User: How can a nanobody grip a site where exposed aromatic and aliphatic groups lie among charged and polar side chains, which are costly to strip of water? The target is a bacterial TetR family transcriptional regulator.

Target sequence: MTDNTARTGAESTGSAGPGAPERAPRRPRADAQRNIDSLLDAAKAVFGTSGVDAPAREIADQAGVGVGTLYRHFPQRSDLVKAVFQHEVDACADAAPALAAAHEPAEALEKWIHRYTEFLAAKRGLAKALHSGDPAFDALPAYFMQRLGPALGSLLEAAAARGEIRADIAPEDLLYAVSNLCMPVTDRGVGYSRRMVGLLIDGLRHGADTSRSRP

Starting nanobody: QVQLVESGGGLVQAGGSLRLSCAASGSISSFYIMGWYRQAPGKERELVAAIFLDGATKYADSVKGRFTISRDNAKNTVYLQMNSLKPEDTAVYYCNFSRDLGDGVPHWLREYWGKGTPVTVSS

Reply: It has to cover the nonpolar patches while giving the polar groups new partners. In the starting model, the nanobody's CDR loops gather around target Y71 and R72, with W108 of CDR3 lying among target A56, L70, Y71, Q76, R77 and L80. Its framework meets target P75, D79, K82 and the stretch around P135. The structures and the effects on binding all come from computation, with no experiment behind them. Numbering runs sequentially along each chain and follows no antibody scheme.

User: What happens with Y32N, D54I and A56V together? The nanobody's Y32, in CDR1, rests on target Y71, while in CDR2 its D54 forms a salt bridge with target R72 and its A56 lies against that arginine.

Reply: This mutant is predicted to bind far worse than the start, and it has no reliable pose. Isoleucine cannot pair with a positive charge, which may matter, but the three effects cannot be separated.

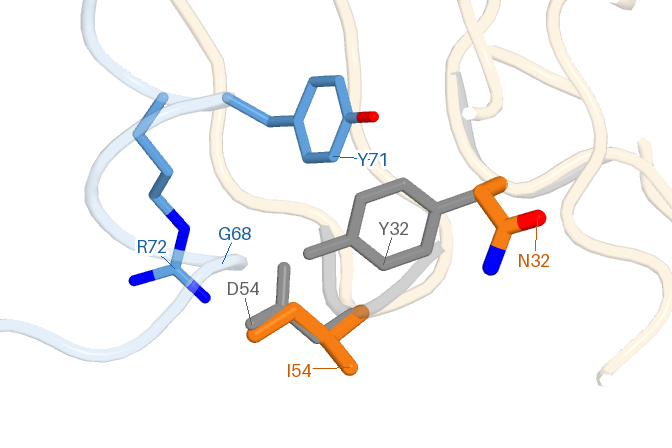
Y32N and D54I overlaid on the earlier pose near target G68, Y71 and R72, with old side chains gray, new ones orange and target residues blue. In every panel, a dashed line is a polar contact in that particular model; the text follows the consensus of the predictions, so the two can differ.

User: How about D54P, P106E and L109Y? Besides the D54 salt bridge, these involve two CDR3 residues: P106 grazes target P55, and L109 lies against target Y71 and hydrogen-bonds to it through the backbone.

Reply: Predicted binding is much worse, with no trustworthy placement. Losing the charge pair, constraining CDR2 with proline or enlarging residue 109 could each contribute.

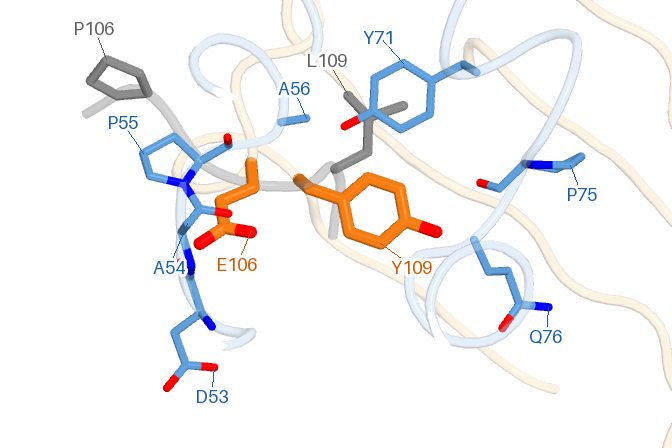
P106E and L109Y overlaid on the earlier pose, with target P55, Y71 and Q76 among the residues shown.

User: And L109F alone, changing the leucine against target Y71?

Reply: It too is predicted to bind far worse, and the model cannot place it with confidence. Phenylalanine keeps the site hydrophobic, so shape is the likelier problem: a broad, rigid ring may not fit where leucine does.

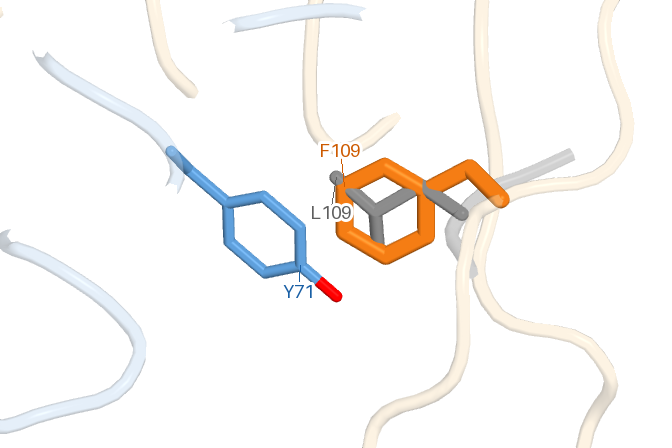
L109F beside target Y71.

User: What about Y32T, L109I and E111Q? The nanobody's Y32 and L109 both touch target Y71, and its E111, in CDR3, touches target Q76.

Reply: The prediction is for much worse binding, without a dependable pose. Isoleucine branches closer to the backbone than leucine and might sit awkwardly, but the lost ring at 32 or charge at 111 could also be responsible.

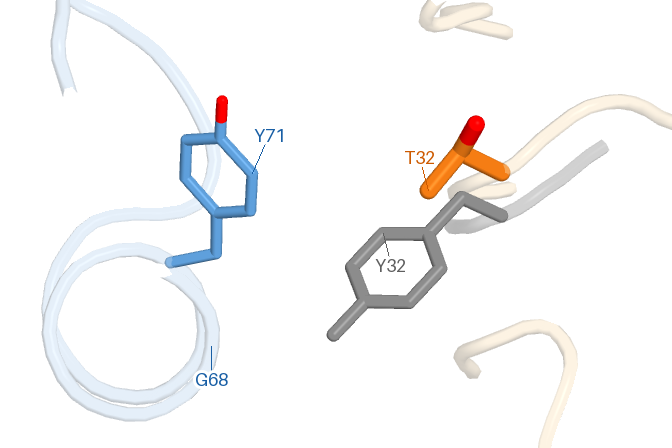
Y32T near target G68 and Y71.

User: Take F52Y, D54N and W108L. In CDR2, F52 lies against target Y71 and R72, and D54 pairs with R72. W108 fills its hydrophobic niche and hydrogen-bonds to the backbone of target A54.

Reply: This mutant is predicted to bind far worse, and no clear pose emerges. Leucine lacks tryptophan's breadth and its NH donor, while asparagine lacks aspartate's charge. Either loss is a plausible cause, as is the added hydroxyl at 52.

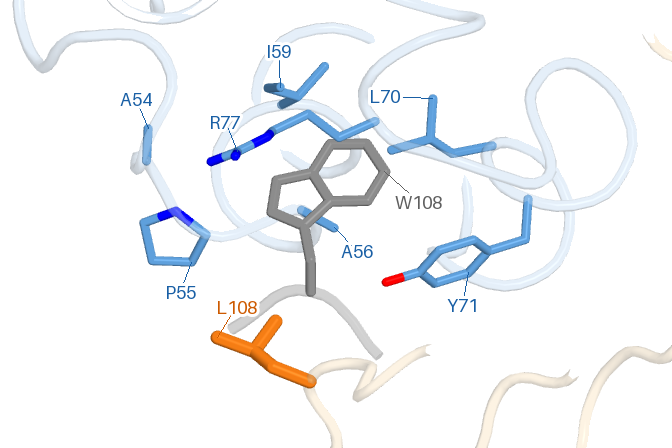
W108L overlaid on the earlier pose among target residues including A54, A56, L70, Y71 and R77.

User: What does V105H do? This CDR3 valine makes no lasting contact with the target.

Reply: It is predicted to bind better, so it becomes the best design so far. The histidine makes no lasting contact in this model either, which leaves the gain unexplained.

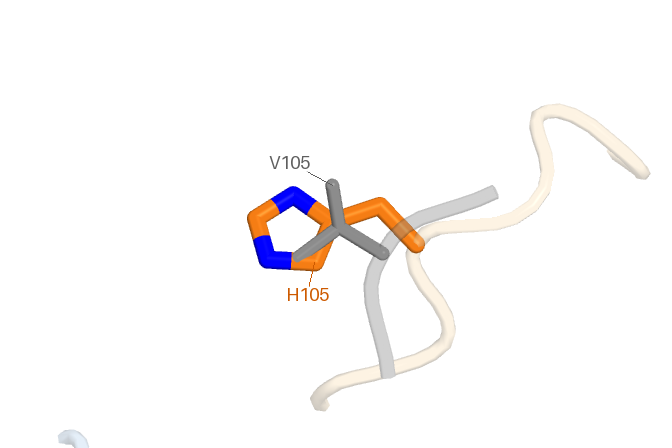
V105H, with no target residue near enough to be drawn.

User: With H105 in place, what about P106A? The proline now just brushes target R57.

Reply: Predicted binding is better again, and the substitution is carried forward. The alanine only grazes target P55. Elsewhere, the nanobody's W108 gains contact with target Q76, and its R45 loses a backbone hydrogen bond to target K82. Removing the proline ring may let CDR3 settle more comfortably.

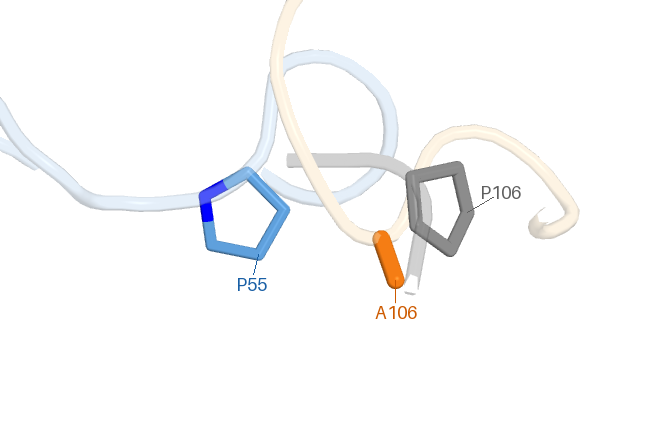
P106A near target P55, with the previous nanobody overlaid on the new pose.

User: How does L109M compare, given the leucine's packing and backbone hydrogen bond with target Y71?

Reply: It is predicted to bind about as well as the best design so far, and is not adopted. Methionine keeps both interactions, though the pose shifts and the bond between nanobody R45 and target K82 returns. Its flexible chain can probably adapt to a space that does not suit phenylalanine.

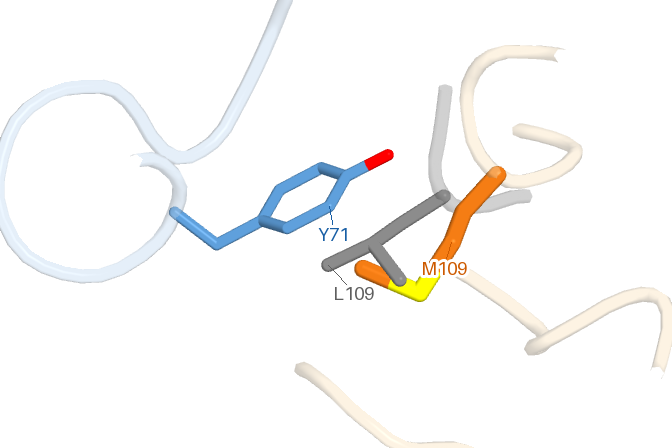
L109M beside target Y71.

User: Suppose L109M comes with R99E and H105G, all in CDR3. R99 has no stable target contact, H105 by now rests on target V67, and L109 still meets target Y71.

Reply: The combination is predicted to bind better and becomes the best design so far. G105 forms backbone-to-backbone hydrogen bonds with target A56 and R57, and the nanobody's D103 gains a backbone hydrogen bond to R57. M109 keeps its hold on target Y71, E99 makes no lasting contact, and W108 loses its contact with target Q76.

Glycine may let the loop approach closely enough to pair backbones. Since L109M alone changes little, the other substitutions are likelier sources of the gain, but neither is tested separately.

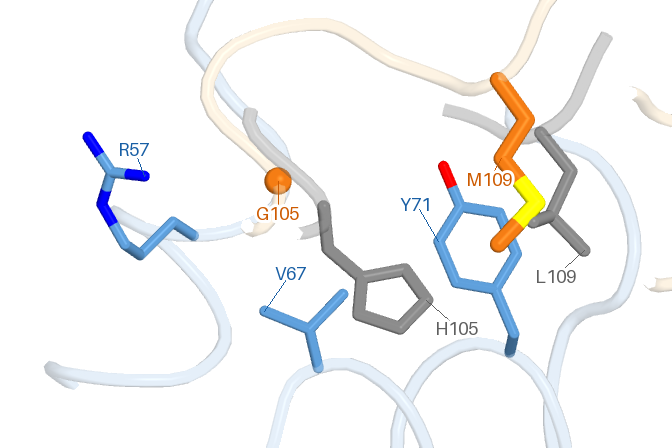
H105G and L109M with target R57, V67 and Y71.

User: What about F52D, at the ring that lies against target Y71 and R72?

Reply: It is predicted to bind far worse than the best design so far. The aspartate forms a salt bridge with target R72, but the ring's packing is gone. Nanobody W108 regains target Q76, while the framework loosens: Q39 and E44 lose target D138, and R45 loses its backbone hydrogen bond with target P135. A new charge pair apparently cannot replace nonpolar cover here.

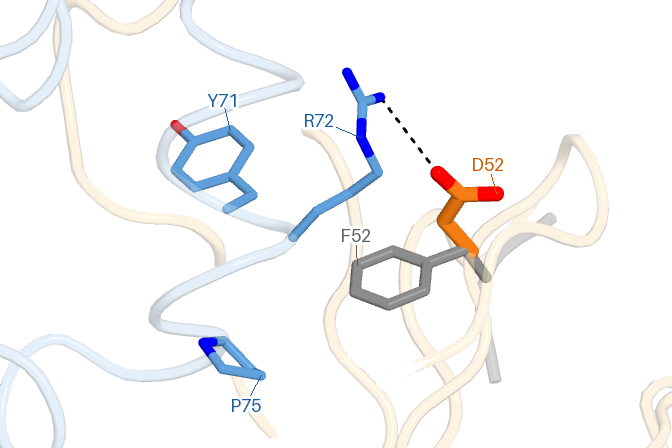
F52D with target Y71, R72 and P75.

User: And S98R? This CDR3 serine hydrogen-bonds to target Q76.

Reply: Much worse binding is predicted, with no convincing pose. Arginine can donate hydrogen bonds too, but it is probably too long for this spot, and it would bring positive charge toward target R77.

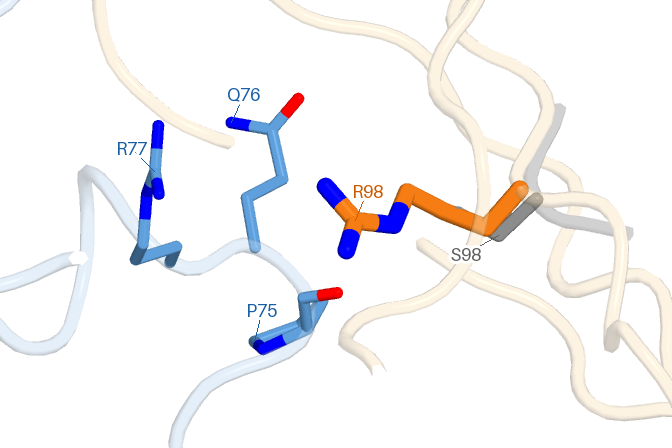
S98R near target P75, Q76 and R77.

User: What of Y32H? At this stage the nanobody's tyrosine only skims target G68 and R72.

Reply: Predicted binding is essentially unchanged, so Y32 stays. The histidine makes no persistent contact, suggesting that this position contributes little to the current interface.

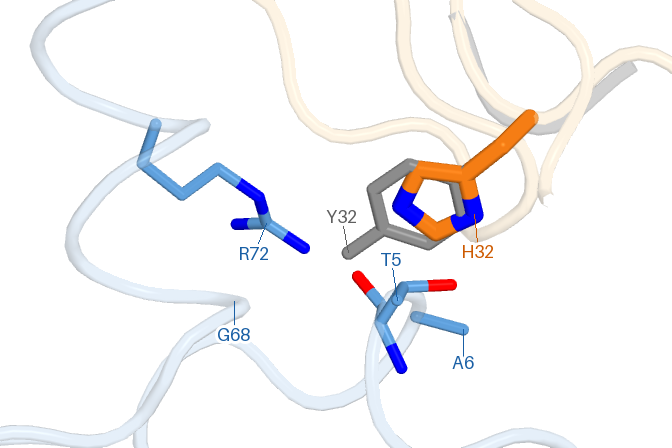
Y32H with target T5, A6, G68 and R72.

User: How does W108Q fare? The tryptophan bonds to the backbone of target A54 and lies among target A56, L70, Y71, R77 and L80.

Reply: The mutant is predicted to bind far worse and has no reliable pose. Glutamine still offers an NH donor, so the likely loss is the large, flat surface that fills this niche. As a lone substitution, it shows how much the prediction depends on W108.

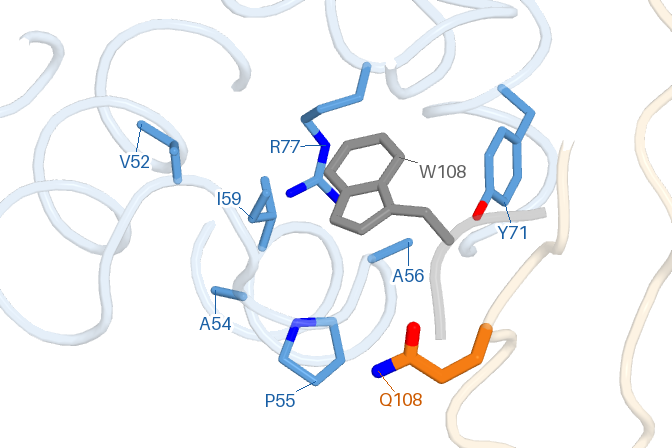
W108Q among target residues including A54, A56, Y71 and R77.

User: Consider D54N, H107Q and W108A. The nanobody's D54 pairs with target R72, H107 in CDR3 lightly touches target Y71, and W108 sits in the same niche.

Reply: These are predicted to bind much worse together, with placement again uncertain. Alanine would leave the niche largely empty, which could be enough by itself, so the result says little about the other two substitutions.

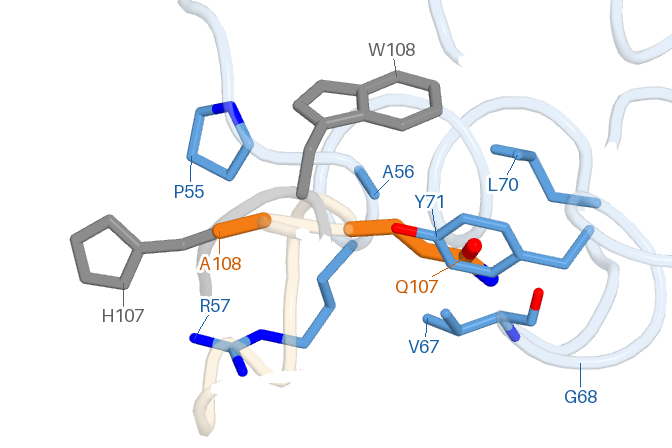
W108A and H107Q overlaid on the earlier pose near target A56, L70 and Y71, among others.

User: What if M109L restores the leucine, replacing the methionine that lies against target Y71 and bonds to it through the backbone?

Reply: The two are predicted to bind about equally, and M109 stays. Leucine makes the same contacts, which supports the idea that R99E, H105G or both account for the earlier gain.

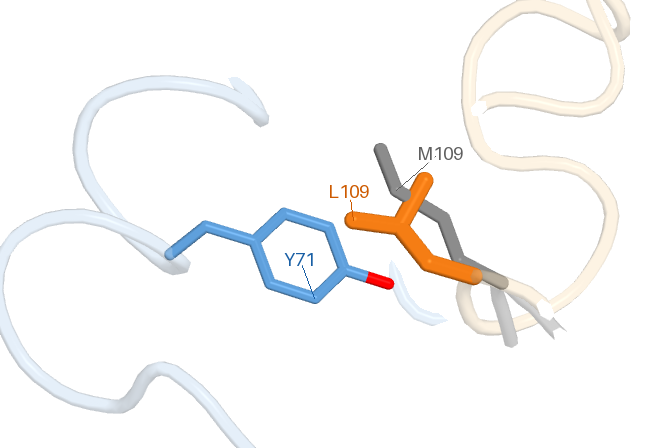
M109L beside target Y71.

User: What about D54E, K58R and N96P? In CDR2, D54 pairs with target R72 and K58 lies against target P75. N96, at the base of CDR3, touches and hydrogen-bonds to target Q76.

Reply: Predicted binding is far worse, and no pose is well supported. The first two substitutions preserve charge but alter reach, while proline removes the side-chain amide and may distort the strand leading into CDR3. None can be singled out.

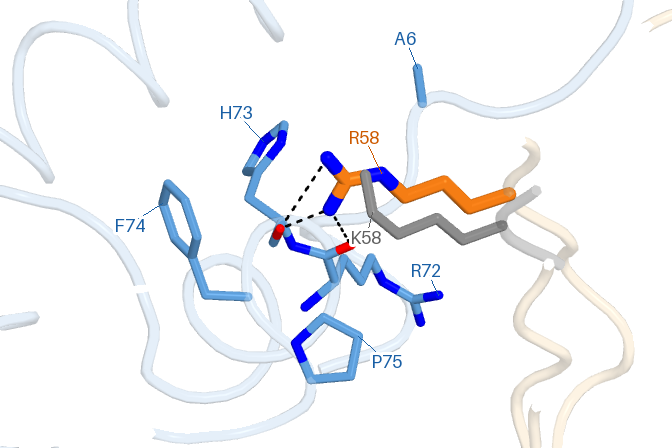
K58R near target R72, H73, F74 and P75.

User: Which design is best overall?

Reply: It is the one carrying R99E, V105G, P106A and L109M, with position 105 reaching glycine by way of histidine. It is predicted to bind far better than the start, with a confidently modelled interface.

Final nanobody: QVQLVESGGGLVQAGGSLRLSCAASGSISSFYIMGWYRQAPGKERELVAAIFLDGATKYADSVKGRFTISRDNAKNTVYLQMNSLKPEDTAVYYCNFSEDLGDGGAHWMREYWGKGTPVTVSS

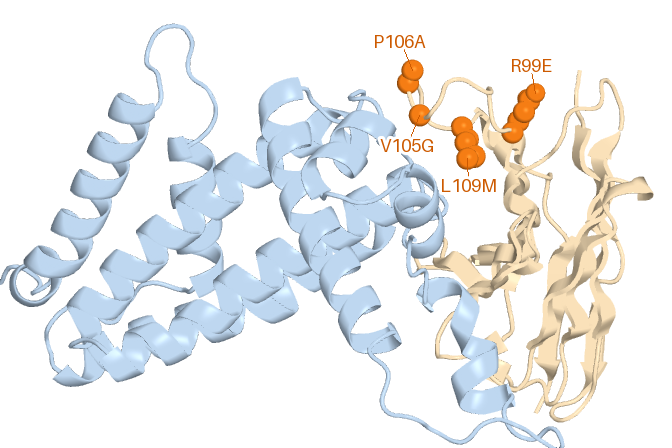
The final complex, with the target pale blue, the nanobody pale orange and side chains that differ from the start as orange spheres.

User: So what does this target want from a binder?

Reply: The predictions favor nonpolar cover around target Y71: tryptophan at nanobody position 108, phenylalanine at 52, and leucine or methionine at 109. They also favor glycine at 105 and alanine at 106, in a loop whose backbone pairs with target A56 and R57, although glycine's benefit is not separated from that of E99.

Around this core, the favored design keeps small polar side chains, S98 and N96, against target Q76, and the D54 salt bridge with target R72. Of these, only S98 is changed alone, so the case for the others is less certain. The framework adds contacts from Y37 to target D79, E44 to K82, R45 to P135 and Q39 to D138, none of them tested by substitution. Nanobody position 32 tolerates histidine.

The predictions argue against a smaller side chain at 108, an aromatic ring at 109, a long cationic residue at 98, and trading the ring at 52 for an acid, even one that makes a salt bridge.